Interviewer: What surface does this nanobody cover on its target, a YolD-like family protein from Rummeliibacillus?

The target sequence: MPLGFPKPKRVKKSAKHPDRDEFDLEELAMTLNEAMNTNKTYSFAIFIQDEPIVGKVTKMDPNTKLITIQRYGEIFKAHFLDILKVNSYEG

The starting nanobody: QVQLQESGGGLVQPGGSLRLSCAASGTNFRLIIMGWYRQAPGKERELVASILSSYATGYAESVEGRFTISRDNVKNTLYLQMNSLKPEDTAMYYCRDDYYDSWGQGTQVTVSS

Folding the sequences together gives this model.
């Protein structure tokens, strides 16, 4: 359905995070795990944020759903469901 | 959109084991970000175990080493293996799908001699 969406009253939980294809979520989890294991720097597109977060994945916490991304001592935490895309980073 | 049904609860002696199941049905989904919660009488519902795909699992401190969360995406089923059960594990156990924010109806676990 390529049309624009009507303005429905959506289930409120999906309004907190972007709608996602669940197969894409499995791929995201795999990519984040590989990123953590390789200890390389990546660029992360984050829902609602204009600028990507750049850093290394240092933790995936399933209790809180937070992914920790660290660069030069700065620590950023993003909810798993808010990470839209993981791109290589060439620094 | 997703419906969750727990099973496998029952009465068990201290030191015993139970395996809870959470069967998921509904549209095309995968058990990506899921958890088990429990609620004892007079207490708030608390997280027991959580899973993020096949790559990360987490546990409440009170159950770590005794409980194991797992999933089977072919059967669309989430599991909680509970070993070395204690009377304080007595509670109604619920599974939750965090993406859909959906809860099951619960299954009772009673640990008593």
């Amino acid at each position: 359905m390529p049309l624009g969406f009507p303005k429905p009253k959506r289930v409120k939980k999906s309004a907190k995070h972007p709608d996602r294809d669940e197969f894409d979520l499995e791929e995201l989890a795999m990519t984040l795990n590989e990123a953590m294991n390789t200890n390389k720097t990546y660029s992360f597109a984050i829902f609602i944020q204009d600028e990507p977060i750049v850093g290394k994945v240092t933790k995936m916490d399933p209790n809180t759903k937070l992914i920790t991304i660290q660069r030069y001592g700065e620590i950023f935490k993003a909810h798993f469901l808010d990470i839209l895309k993981v791109n290589s980073y060439e620094g | 959109q997703v419906q969750l049904q727990e099973s496998g609860g029952g009465l068990v002696q201290p030191g015993g084991s139970l395996r809870l199941s959470c069967a998921a049905s509904g549209t095309n989904f995968r058990l990506i970000i899921m958890g088990w919660y429990r609620q004892a009488p007079g207490k708030e519902r608390e997280l027991v175990a959580s899973i993020l795909s096949s790559y990360a699992t987490g546990y409440a401190e009170s159950v770590e080493g005794r409980f194991t969360i797992s999933r089977d995406n072919v059967k669309n089923t989430l599991y909680l293996q509970m070993n070395s059960l204690k009377p304080e594990d007595t509670a109604m156990y619920y599974c939750r799908d965090d993406y859909y924010d959906s809860w099951g109806q619960g299954t009772q676990v009673t640990v008593s001699s």

Designer: It covers a helical stretch from E22 to N33, the strand and loop from M60 to K65, and hydrophobic F80 and L81. Numbering is sequential along each chain, without an antibody scheme. All structures and binding effects here are computed, and none has been tested experimentally.

Interviewer: What is expected of the nanobody replacements L52V/G58D?

Designer: Binding is likely much impaired relative to the start. In CDR2, L52 rests against target M60 and F80, while G58 skims P62 and N63. The variant has no reliable modelled placement, so its contacts cannot explain the loss.

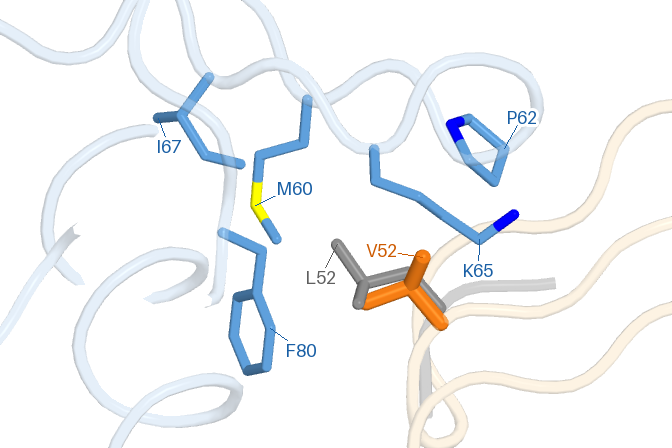
L52V near target M60, P62 and F80, with the old side chain gray, the new one orange and target residues blue. Dashes in these pictures mark polar contacts in a single prediction; some don't hold up in repeat predictions, and the text doesn't count them.

Interviewer: Where does F29R/L52W stand against the running best?

Designer: Far behind in predicted binding, with an uncertain pose. F29, in CDR1, originally hydrogen-bonds to target E22 through its backbone. Tryptophan may crowd the space by M60 and F80, but the arginine could also matter.

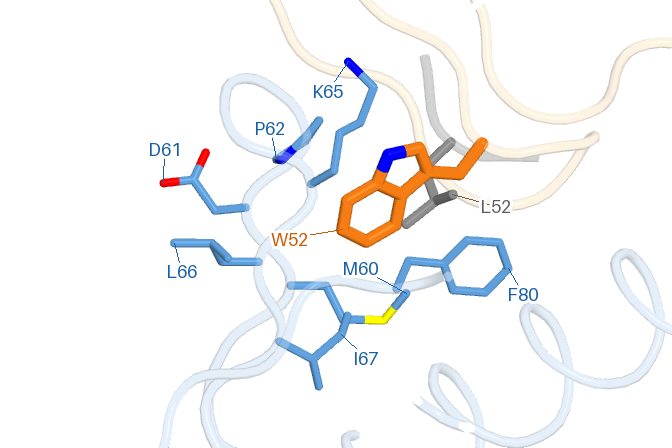
L52W near target M60, P62 and F80.

Interviewer: Is L52M/Y99L an improvement or a regression?

Designer: A predicted regression. Methionine keeps target M60 and reaches P62, K65 and I67, but leaves F80. In CDR3, leucine keeps L81 but gives up tyrosine's contact with L25 and hydrogen bond to the R20 backbone. The salt bridge from framework R71 to target E26 also goes.

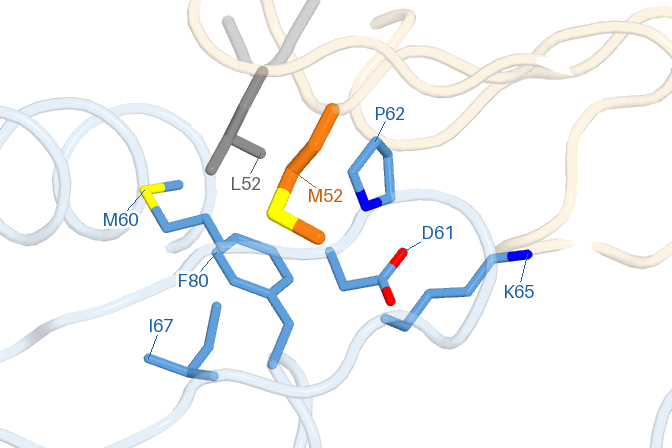
L52M near target M60, I67 and F80.

Interviewer: Does S54R/G58D sacrifice binding strength?

Designer: Yes, heavily, by prediction. These CDR2 positions originally just brush the target, S54 at E26 and G58 at P62 and N63. No dependable complex emerges. G58D is now common to two large losses, though never alone.

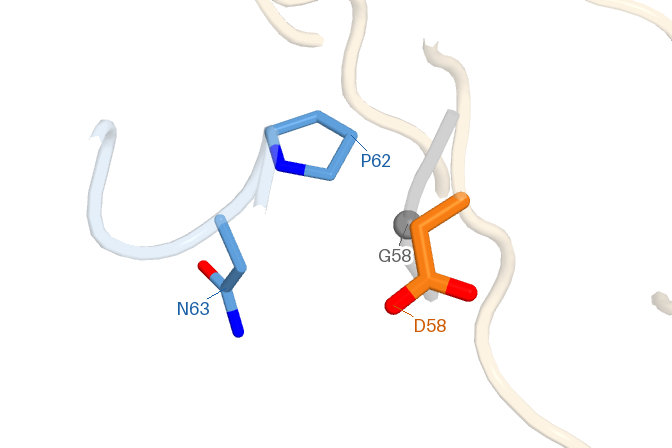
G58D beside target P62 and N63.

Interviewer: Does S50R/T57S hold the target more tightly?

Designer: Seemingly not; its predicted grip loosens sharply, and its position is unresolved. In CDR2, T57 only grazes target P62, but S50 hydrogen-bonds to the P62–N63 loop. Arginine is probably too long to take serine's place there.

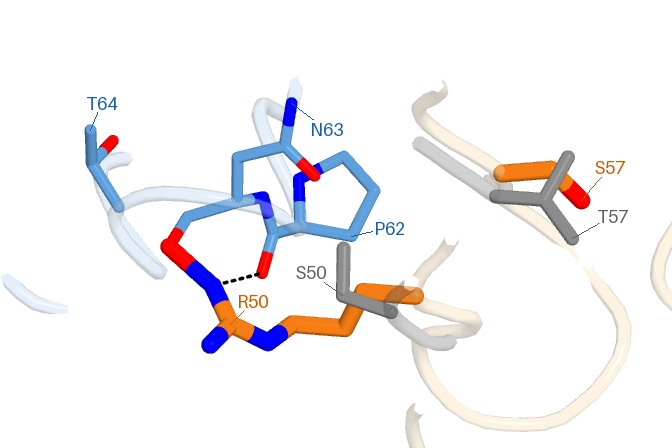
S50R/T57S beside target P62, N63 and T64.

Interviewer: What is the outlook for F29Y/Y99E?

Designer: Likely comparable binding. Y29 hardly meets target E22. E99 keeps L25, loses R20 and L81, and brings a negative charge near E22. That looks unfavorable, so the contacts don't explain the tie.

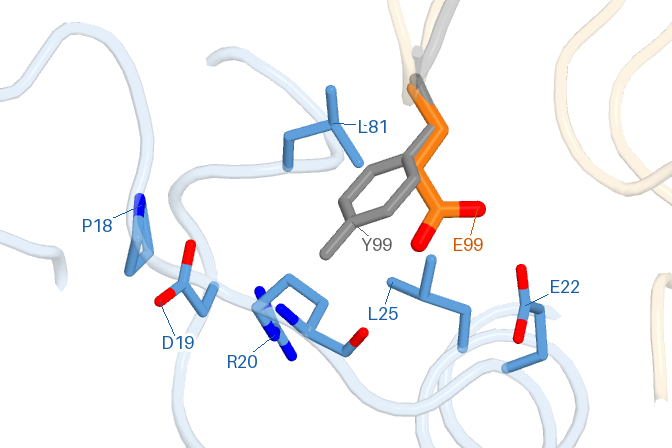
Y99E near target R20, E22, L25 and L81.

Interviewer: Where does I51F/S53Y land?

Designer: Far behind the running best, the predictions say, without a trustworthy pose. In CDR2, I51 skims target P62 and S53 hydrogen-bonds to E26. Two new aromatic rings may be more than this region can hold.

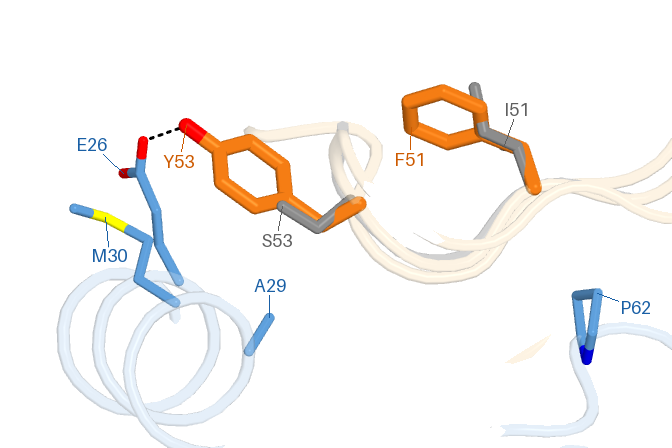
S53Y/I51F near target E26, A29 and P62.

Interviewer: Is T57I/Y99I a step forward or back?

Designer: Neither; it is predicted to perform on par. Position 57 still grazes target P62, and I99 keeps L25 while losing R20 and L81. Tyrosine at 99 therefore seems dispensable. The start remains the running best.

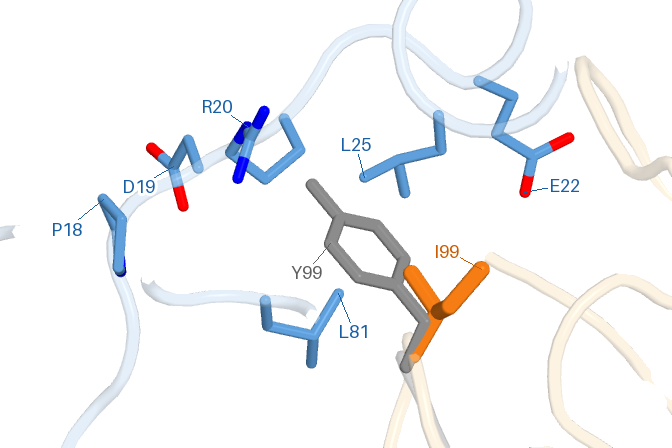
Y99I near target R20, L25 and L81.

Interviewer: Does S53N/Y99R cost any strength?

Designer: Yes, a great deal of predicted strength. N53 lies against target A29 instead of bonding to E26. R99 keeps L25 and L81 but loses the R20 bond, and binder S50 no longer nestles against P62. Since 99 has tolerated other replacements, I suspect the larger residue at 53.

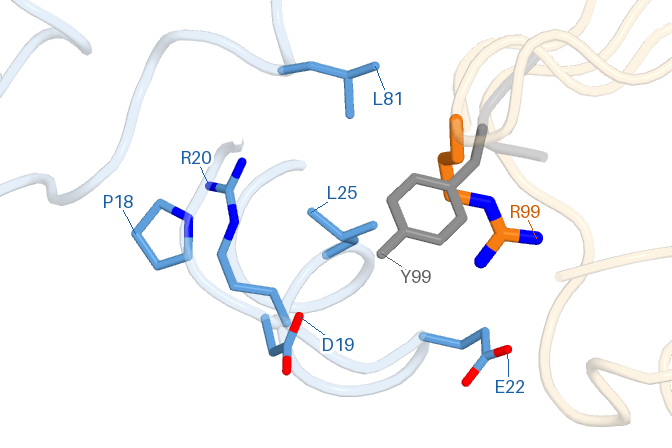
Y99R near target R20, L25 and L81.

Interviewer: Does I33F/S53A grip more tightly?

Designer: Seemingly yes; predicted binding improves, making this the running best. In CDR1, I33 meets only target K65, whereas phenylalanine also reaches H79, F80 and L81, plausibly covering more hydrophobic surface. A53 gives up the E26 hydrogen bond and just brushes A29, while binder L52 loses M60 and A56 gains it. Both replacements carry forward, their contributions unseparated.

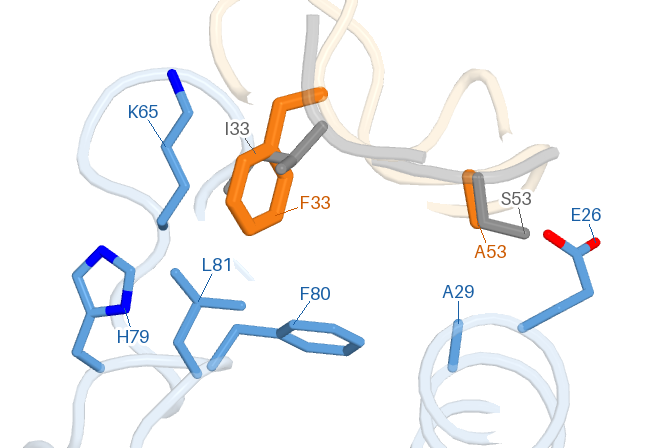
I33F/S53A near target E26, A29, K65, F80 and L81.

Interviewer: From there, what is expected of F33L/A53V?

Designer: Binding is likely much impaired, and the pose is uncertain. Leucine may not span target K65, F80 and L81 as the ring does, and branched valine may crowd A29.

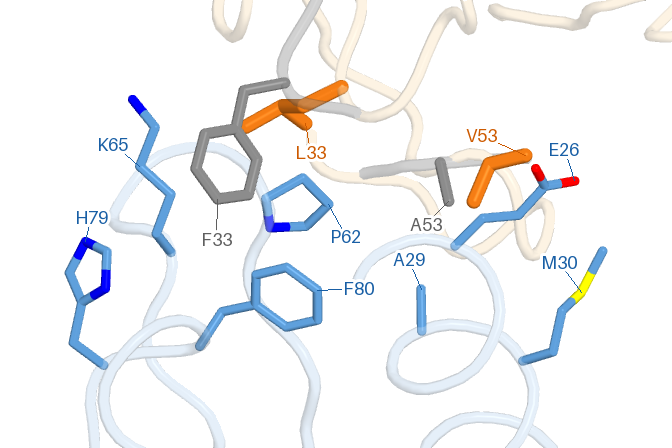
F33L/A53V near target A29, K65 and F80.

Interviewer: Where does N28H/G58Y stand?

Designer: Behind the running best in predicted binding. In CDR1, histidine skims target E22 just as asparagine does. Y58 makes fuller contact with P62 than glycine, so the contacts leave this loss unexplained.

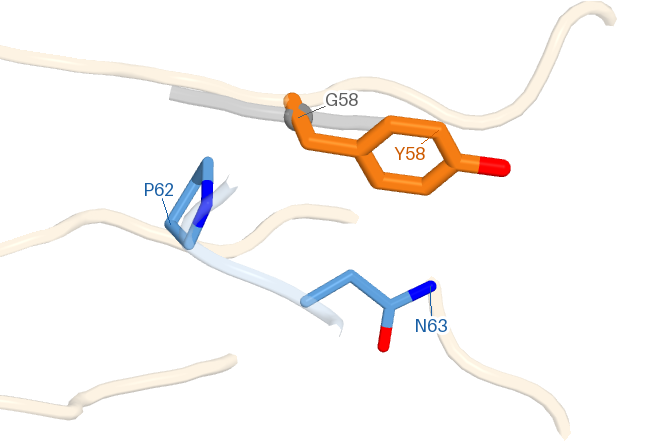
G58Y beside target P62 and N63.

Interviewer: Is F33T/A53E an advance or a setback?

Designer: A large predicted setback, with no reliable placement. Threonine removes the ring that meets target F80 and L81, and glutamate could be repelled by E26. Either might contribute.

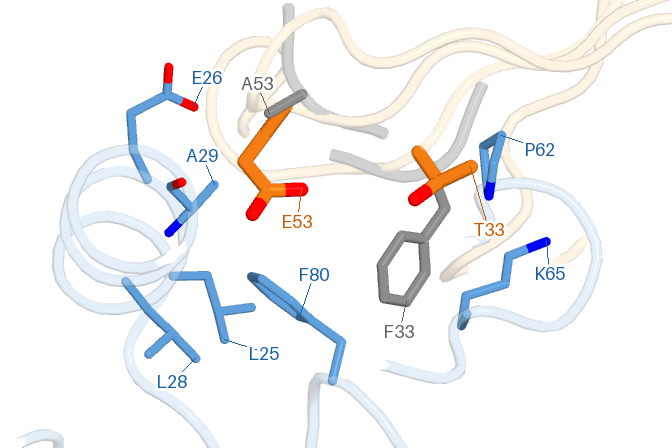
F33T/A53E, laid onto the earlier design's pose, near target E26, A29, K65 and F80.

Interviewer: Does L52I/S54G give up strength?

Designer: No, predicted strength improves, and this becomes the running best. Isoleucine keeps leucine's contacts with target P62 and F80 and adds M60, although binder F33 loses H79 and A56 loses P62. Neither serine nor glycine at 54 steadily touches the target. Isoleucine's shape may fit this hydrophobic patch better, or glycine may relax the loop.

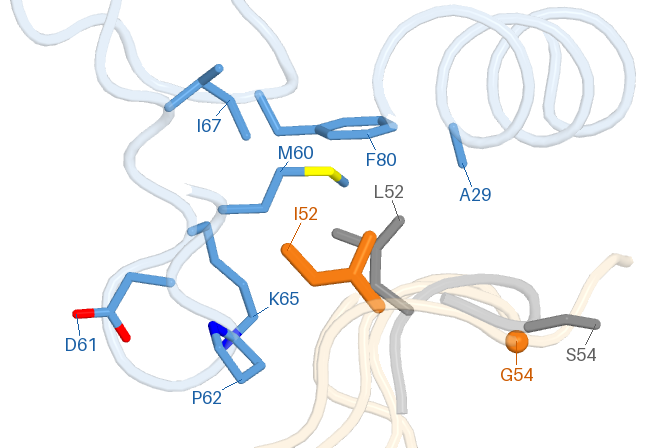
L52I/S54G near target A29, M60, P62 and F80.

Interviewer: Does N28S/I52W hold on more firmly?

Designer: Seemingly not; the modelled grip is far looser. S28 loses a faint contact with target E22. W52 adds D61, K65 and I67, but binder S50, A56 and Y99 each lose contact elsewhere. The bulky ring may displace its neighbors, which fits the earlier tryptophan variant.

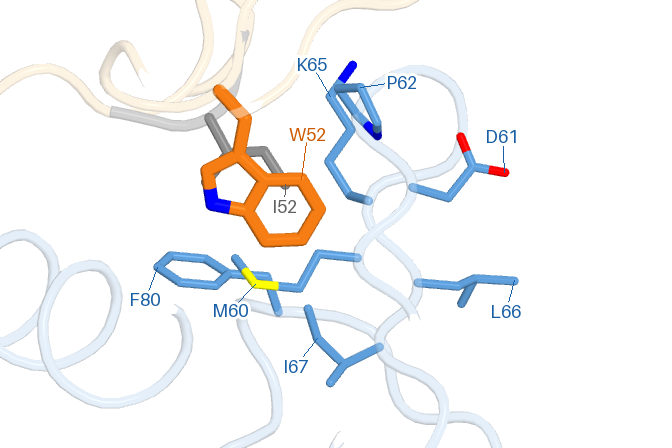
I52W near target M60, P62, I67 and F80.

Interviewer: What is the forecast for G58P/D98I?

Designer: Binding is likely much impaired, with the pose unresolved. In CDR3, D98 forms a salt bridge with target K65, which isoleucine cannot make. Proline might also strain the backbone near target P62.

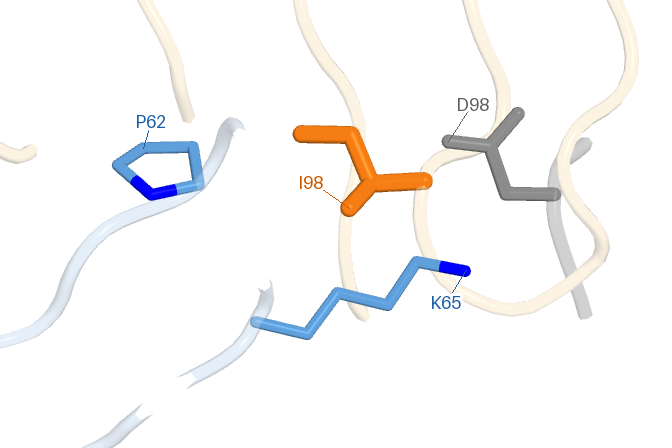
D98I beside target P62 and K65.

Interviewer: Where does I51D/A53M fall?

Designer: Behind the running best, as modelled. D51 still only grazes target P62, while M53 presses against E26 and A29. E26 gains a salt bridge to binder R30 but loses R71 and I32, and S50 loses its bond to N63. Methionine's bulk may force this rearrangement, though the aspartate could unsettle CDR2.

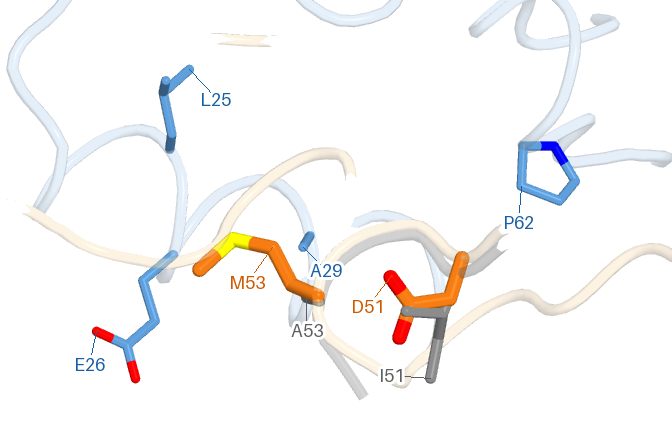
A53M/I51D near target E26, A29 and P62.

Interviewer: Is Y55G/Y100G a gain or a loss?

Designer: A large predicted loss. Y55, in CDR2, lies across target A29, M30 and N33, and Y100, in CDR3, hydrogen-bonds to E22. Neither glycine keeps steady contact, and new bonds from binder R30 and S50 apparently cannot compensate.

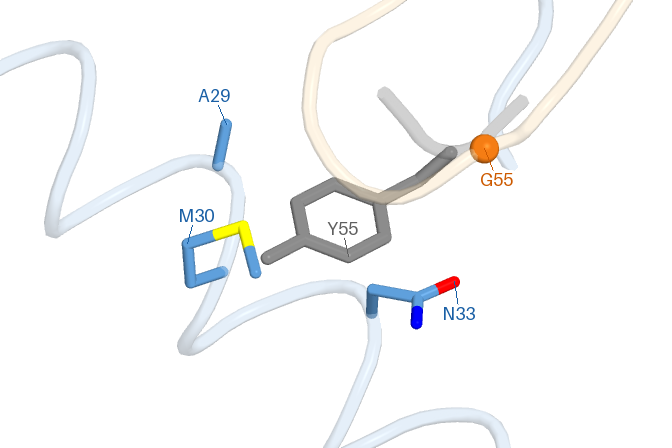
Y55G beside target A29, M30 and N33.

Interviewer: Which design comes out best overall?

Designer: The one carrying I33F/L52I/S53A/S54G, predicted to bind far better than the start, with a confidently modelled interface.

Its sequence: QVQLQESGGGLVQPGGSLRLSCAASGTNFRLIFMGWYRQAPGKERELVASIIAGYATGYAESVEGRFTISRDNVKNTLYLQMNSLKPEDTAMYYCRDDYYDSWGQGTQVTVSS

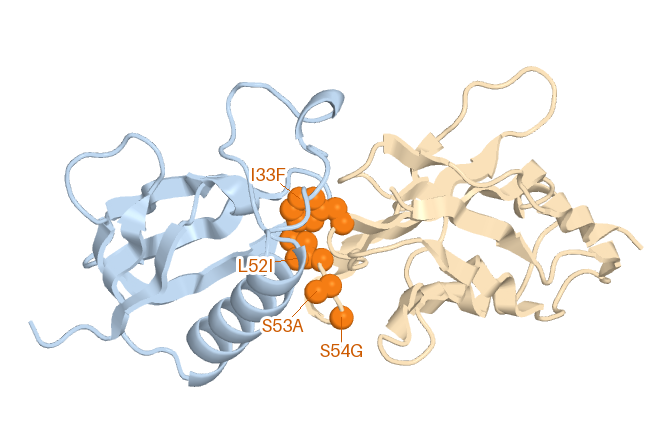
The final complex, target pale blue and binder pale orange, with side chains that differ from the start as orange spheres.

Interviewer: What does this target want from a binder?

Designer: The predictions favor well-fitted hydrophobic side chains: phenylalanine at 33 against target K65, F80 and L81, isoleucine at 52 against M60, P62 and F80, and tyrosine at 55 along the helix. Around them, binder S50 hydrogen-bonds to N63 and Y100 to E22, while R71 and D98 pair with the opposite charges of E26 and K65. Position 99 appears more forgiving.

They also favor staying small, with alanine at 53 and glycine at 54 and 58. They disfavor tryptophan at 52, anything larger than serine at 53, and removing the ring at 33 or the tyrosines at 55 and 100. Because every replacement comes in a pair, these preferences are inferences. Added contact alone is a poor guide, as larger side chains can touch more of this target and still lower predicted binding.